# Side-chain swaps in a nanobody against a lipopolysaccharide biosynthesis glycosyltransferase

The target is a lipopolysaccharide biosynthesis glycosyltransferase from Bacilli.

Target sequence: MNADIAGLYQTELGNNLVAACHDQSVHYIEPLQTYIRDCLGIDPDKYVNSGVLVMNCLAMRDEGFVDKFLQLLSTYQFNSIAPDQDYLNEICSGRIKLLDPRWDAMPNDFDPEMTGPYLIHYNLSYKPWHFEEVKYGSYFWQVAKETPFYKDLQKQLAAFSDQDRKEELAKMQSMVDMVCKNLHDPQNWFHVKREIKVTL

Starting nanobody, numbered sequentially along the chain: EVQLVESGGGLVQAGGSLGLSCSASGLEVRLANHGWYRQAPGKQREFVARISMFGGTQYADTVKGRFTISRDNAKNTVYLQMNSLKPEDTAVYYCSSKIPGEKDYWGQGTLVTVSS

Backbone model:
Amino acid sequence: MNADIAGLYQTELGNNLVAACHDQSVHYIEPLQTYIRDCLGIDPDKYVNSGVLVMNCLAMRDEGFVDKFLQLLSTYQFNSIAPDQDYLNEICSGRIKLLDPRWDAMPNDFDPEMTGPYLIHYNLSYKPWHFEEVKYGSYFWQVAKETPFYKDLQKQLAAFSDQDRKEELAKMQSMVDMVCKNLHDPQNWFHVKREIKVTL
Amino acid sequence: EVQLVESGGGLVQAGGSLGLSCSASGLEVRLANHGWYRQAPGKQREFVARISMFGGTQYADTVKGRFTISRDNAKNTVYLQMNSLKPEDTAVYYCSSKIPGEKDYWGQGTLVTVSS
Repeated sequence: MNADIAGLYQTELGNNLVAACHDQSVHYIEPLQTYIRDCLGIDPDKYVNSGVLVMNCLAMRDEGFVDKFLQLLSTYQFNSIAPDQDYLNEICSGRIKLLDPRWDAMPNDFDPEMTGPYLIHYNLSYKPWHFEEVKYGSYFWQVAKETPFYKDLQKQLAAFSDQDRKEELAKMQSMVDMVCKNLHDPQNWFHVKREIKVTL
Repeated sequence: EVQLVESGGGLVQAGGSLGLSCSASGLEVRLANHGWYRQAPGKQREFVARISMFGGTQYADTVKGRFTISRDNAKNTVYLQMNSLKPEDTAVYYCSSKIPGEKDYWGQGTLVTVSS
């Protein structure tokens, strides 16, 4: 984390339930954009990452967020790629404040590093202790040098073979395959919402 | 052991079309990010297009709407479809591949000449 978290905590929500960053993976994982639009019925440009949230806990409690979440999980049970994130985006639709993207900088091999990240979210297969040239890796290793884990993390990186990396990337492809499978689900959430006039 | 071999270059008239191919061996196209770059005589190599291992694409402003990058994972091949070609598109075109955590790999290039 490269910034004082007090600035994030002091975020003015107004009538919004949460504040979060746009999920940048939507731009480089092509079938994910189609899934969000056609299977969830959500604007991909407004779809947020749930890794960093500012929440109006009082409003969420008063408006039954947990009950709505349980309805999605237990009653409707639609096929979801990222249940917590998909449900958040659905329940809070129209009530989400977009944060400065520097609050949720996520490494990937496609996009260049952003200048001046506040918080780096090492997710999925882009871990600095598995991959030598991960984006934002210098920020991780600067902090790691000051911990008792530094030597063990270096050993993990050295021991992670080319085959291990290939297997980790193949797991990422399995997630994309799951997205593609969901594109053909006739009982997707967007279809359910339109047919039975769900109110959350 | 990784090899990228470009093909499909040649001479074409302005306004015409040309399709480039990049056949890969020693890597799986499905598990890498790919790009096309070009270098005109006396100029620096410049970005043309790229495709992520997850299918997302980006293009240089000078080729948007005219060029399309694609891949066929089953054939282990990356493509660049070039339409509405201009003399300014004359260059050697290079295929590039990046496996996360490894160095960039480059092909030998294929010459595209666009005559007026």

All structures and binding outcomes here are predictions, untested by experiment.

## Variant 1: P to L at position 100

In the binder's CDR3 loop, P100 rests against target residues D109, F131 and L169. Computationally, the binder carrying leucine here compares favorably with the starting design, and it becomes the current lead.

L100 keeps the target's F131 and L169, leaves D109, and reaches S125, Y126 and M172, while its backbone hydrogen-bonds to R165. Leucine probably fills this largely hydrophobic patch better than the compact proline ring. Contacts also shift elsewhere: binder K98 meets target D109, and binder E28 loses its salt bridge to target K166.

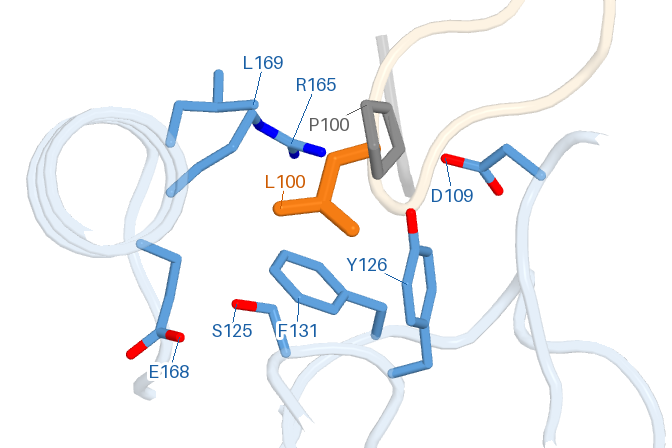
P to L at position 100, with the old side chain in gray, the new one in orange, and target residues including Y126, F131 and L169 in blue. Each close-up shows one of several predicted models, with close polar atoms joined by dashes; the text counts only contacts that most of the models share.

## Variant 2: G to D at position 101

The binder's G101, also in CDR3, only grazes target F131, E133 and R165. Predicted binding strength for the aspartate variant seems far lower than for the current lead.

No reliable binding arrangement emerges, so there are no new contacts to inspect. Aspartate may crowd a tight space while bringing negative charge near target E133.

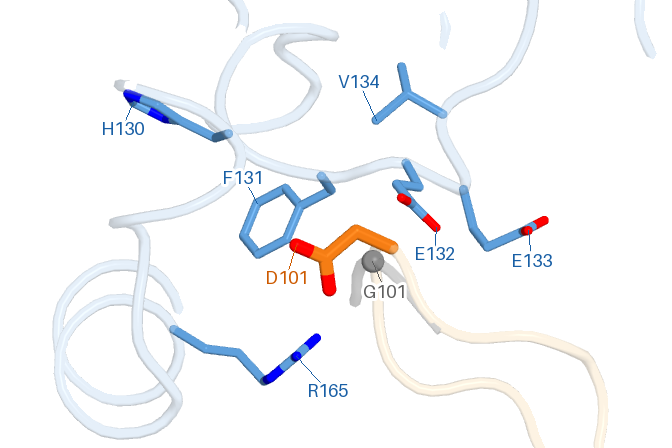
G to D at position 101, overlaid on the lead's pose beside target F131, E133 and R165.

## Variant 3: S to I at position 52 and M to F at position 53

In CDR2, binder S52 touches target F110, and binder M53 lies against L169, M172 and Q173 on a target helix. If both swaps are applied, binding is expected to go down sharply.

The variant cannot be placed on the target with confidence. Both side chains become bulkier, which suggests crowding, but this pair alone cannot show which is responsible.

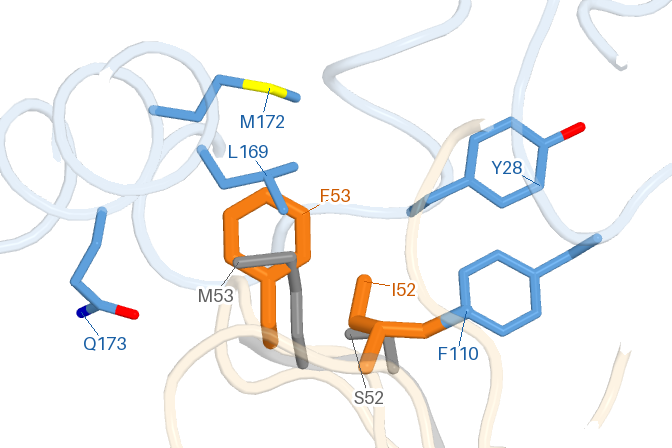
S to I at position 52 and M to F at position 53, with target Y28, F110, L169, M172 and Q173.

## Variant 4: G to R at position 56 and K to R at position 98

Binder G56 in CDR2 just brushes target E30, while K98 in CDR3 forms a salt bridge with target D109. The computed result for these swaps is tighter binding, and both join L100 in the current lead.

R56 forms a salt bridge with the target's D111, hydrogen-bonds to H27, and lies along H27, E30 and F110. R98 trades target D109 for a salt bridge with E133. Long, positively charged side chains plausibly suit these acidic loops, although the gain cannot be assigned to either swap.

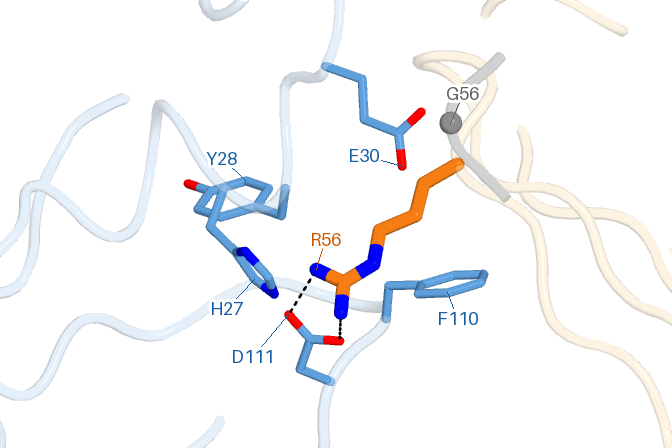
G to R at position 56, with target H27, E30, F110 and D111.

## Variant 5: S to I at position 52

Binder S52 still sits against target F110. Computationally, the binder carrying isoleucine here compares very unfavorably with the current lead.

The prediction yields no trustworthy complex. This swap is therefore damaging without any change at position 53, perhaps because a branched side chain cannot fit where serine does.

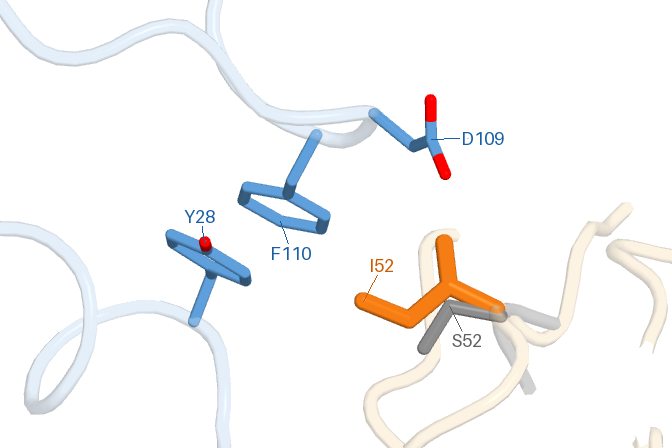
S to I at position 52, with target Y28, D109 and F110.

## Variant 6: G to S at position 101

Binder G101 makes only glancing contact with target F131, E133 and R165. Modelled binding strength for the serine variant seems lower than for the current lead.

S101 hydrogen-bonds to target D109 and E133 and touches F131 and V134. Meanwhile, in CDR1, binder R30 loses its backbone hydrogen bond to target Q173, and binder L31 leaves target K166 and A170. The contacts do not clearly explain the result, but replacing flexible glycine may shift the binder at a cost that outweighs the local gains.

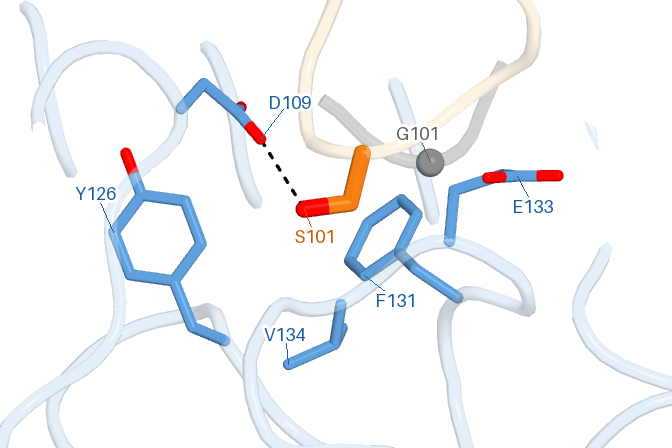
G to S at position 101, with the earlier binder overlaid on the new pose near target D109, F131, E133 and V134.

## Variant 7: G to D at position 101

With R56 and R98 now present, binder G101 remains at the fringe of target F131, E133 and R165. If aspartate is introduced, binding is predicted to fall steeply.

As in variant 2, no convincing complex forms. The arginines apparently cannot compensate for the added bulk, negative charge or lost flexibility.

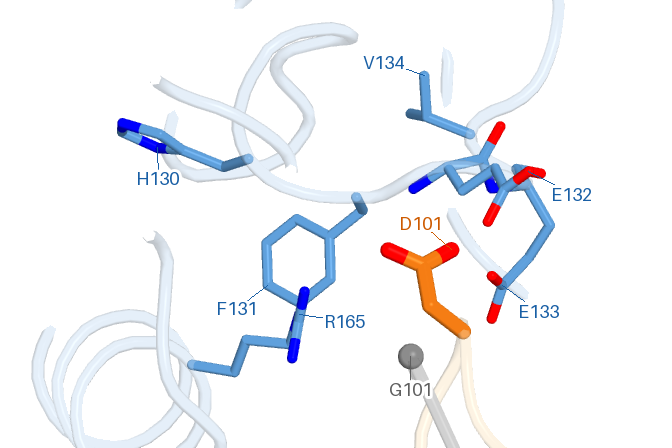
G to D at position 101, superimposed on the lead's pose near target F131, E132, E133 and R165.

## Variant 8: R to G at position 56 and G to D at position 101

Binder R56 engages target H27, E30, F110 and D111, while binder G101 skims target F131, E133 and R165. The computed result for this pair is much weaker binding than the current lead's.

The binder's placement is uncertain. D101 is already very costly alone, so this variant says little about removing the arginine.

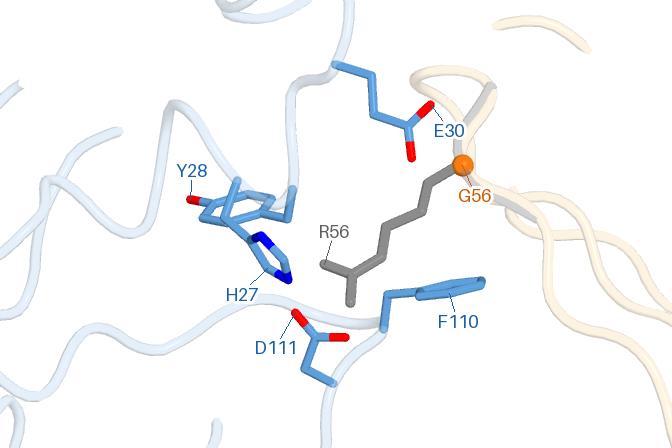
R to G at position 56, overlaid on the lead's pose beside target H27, E30, F110 and D111.

## Variant 9: F to L at position 54 and R to G at position 56

In CDR2, binder F54 nestles among target Y28, I29, M172, Q173 and V176, and binder R56 bonds to target H27 and D111. Computationally, the binder carrying both swaps fares far worse than the current lead.

L54 retains the hydrophobic neighbors but loses target Q173. G56 gives up the arginine's contacts for a backbone hydrogen bond with target Y28. Looser packing and the missing salt bridge could both contribute.

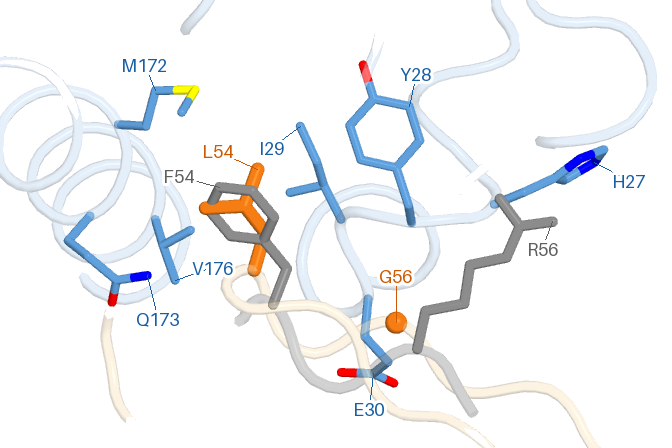
F to L at position 54 and R to G at position 56, with target H27, Y28, I29, M172, Q173 and V176.

## Variant 10: F to M at position 54

Binder F54 spans from target Y28 and I29 to the helix bearing M172, Q173 and V176. Predicted binding strength for the methionine variant seems lower than for the current lead.

M54 keeps target I29, M172 and V176 but misses Y28 and Q173, and binder R56 slips off target E30. Hydrophobicity alone appears insufficient: a broad aromatic ring probably bridges this site better than a slender chain.

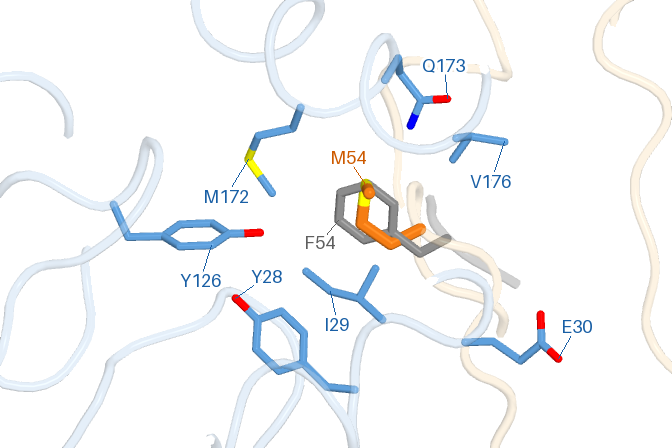
F to M at position 54, with target Y28, I29, M172, Q173 and V176.

## Variant 11: F to L at position 54 and G to D at position 101

Binder F54 occupies the site around target Y28 and M172, while binder G101 lightly touches target F131, E133 and R165. If both swaps are made, binding is expected to drop far below the current lead's.

No dependable pose is found. As with every variant containing D101, the aspartate could account for this, leaving leucine's own effect unresolved.

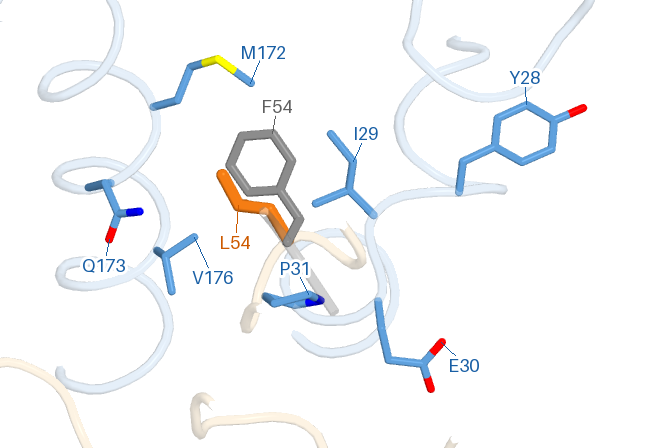
F to L at position 54, with target Y28, I29, M172 and V176.

## Variant 12: E to L at position 102

Binder E102 in CDR3 sits close to target D162, which is also negatively charged. The computed result for leucine is tighter binding, and the swap enters the current lead.

L102 rests against target D162 and R165, while binder R56 loses contact with target E30. The likely benefit is relief of charge repulsion, with some added packing against the carbon portions of the target's side chains.

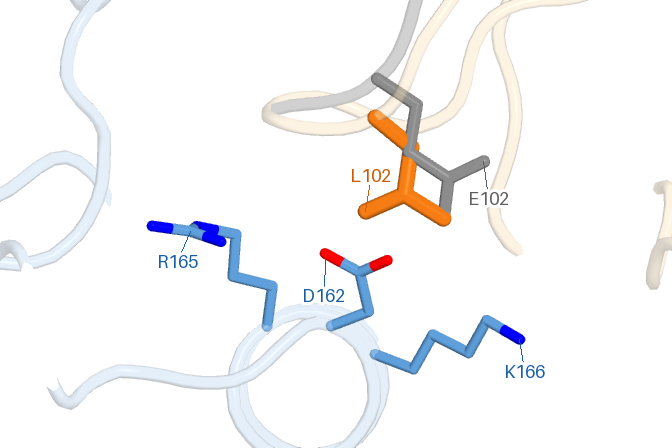
E to L at position 102, with target D162, R165 and K166.

## Variant 13: M to F at position 53

Binder M53 contacts target L169 and Q173, and its backbone hydrogen-bonds to the latter. Computationally, the binder carrying phenylalanine here compares very poorly with the current lead.

It finds no well-defined position on the target. A rigid ring may not fit where methionine can bend. Each swap from variant 3 has now been unfavorable separately.

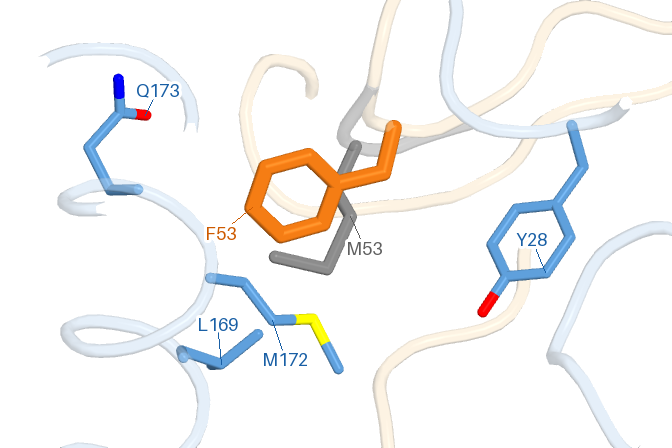
M to F at position 53, with target Y28, L169, M172 and Q173.

## Variant 14: S to I at position 52

In the current lead, binder S52 touches both Y28 and F110 of the target. Modelled binding strength for the isoleucine variant seems far lower.

This time the contacts can be read. I52 keeps target F110 but loses Y28. Binder N33 and R50 lose their hydrogen bonds to the target backbone at D109 and F110, respectively, and R50 no longer lies against F110. The extra bulk plausibly pushes this target loop and the binder apart.

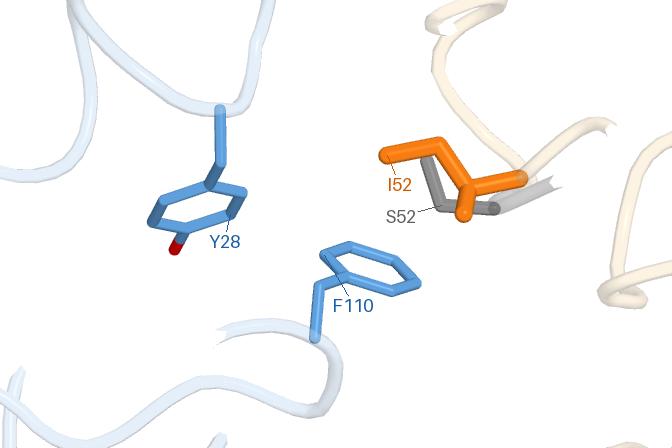
S to I at position 52, with target Y28 and F110.

## Variant 15: M to H at position 53

Binder M53 lies along the target helix at L169 and Q173. If histidine replaces it, binding is predicted to go down greatly.

H53 preserves the backbone hydrogen bond to target Q173 but loses methionine's packing. Binder S52 also leaves target Y28, and binder L102 leaves target R165. Together with the phenylalanine result, this suggests that rings fit poorly here, whether polar or not.

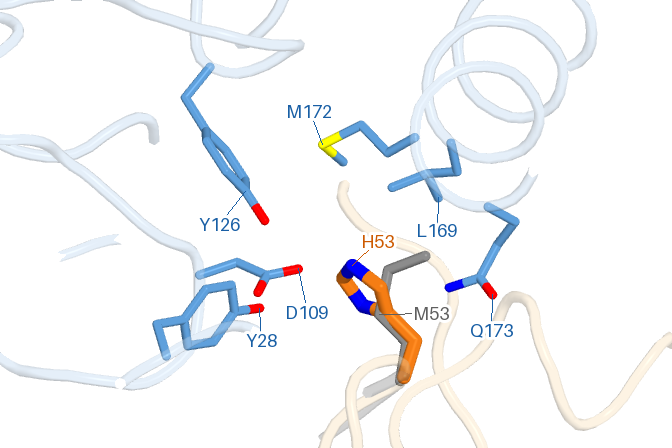
M to H at position 53, with target Y28, L169, M172 and Q173.

## The final design and what the target wants

The best design is variant 12, which carries R56, R98, L100 and L102. Its predicted binding is far better than the starting design's, and its interface is modelled with moderate confidence.

Final sequence: EVQLVESGGGLVQAGGSLGLSCSASGLEVRLANHGWYRQAPGKQREFVARISMFGRTQYADTVKGRFTISRDNAKNTVYLQMNSLKPEDTAVYYCSSRILGLKDYWGQGTLVTVSS

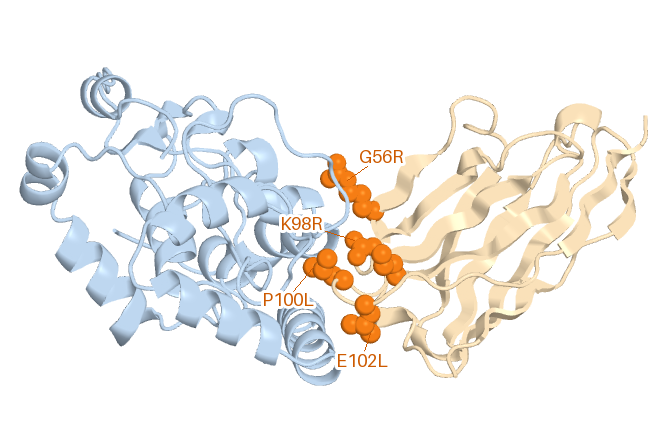
The final complex, with the target in pale blue, the binder in pale orange, and side chains that differ from the start as orange spheres.

In CDR3, the predictions favor leucine at position 100 against target Y126 and F131, glycine at 101, and an uncharged leucine at 102 beside target D162. They also favor arginines at binder positions 56 and 98, introduced together, which pair with target D111 and E133.

In CDR2, they favor a small serine at 52 beside target Y28 and F110, a flexible methionine at 53 against target L169 and Q173, and an aromatic phenylalanine at 54 between target Y28 and M172. Binder R30, L31, N33, R50 and Q58 also make contacts but are never varied.

The predictions argue against branched bulk at binder position 52, rings at 53, loss of the ring at 54, an acid at 102, and serine or especially aspartate at 101.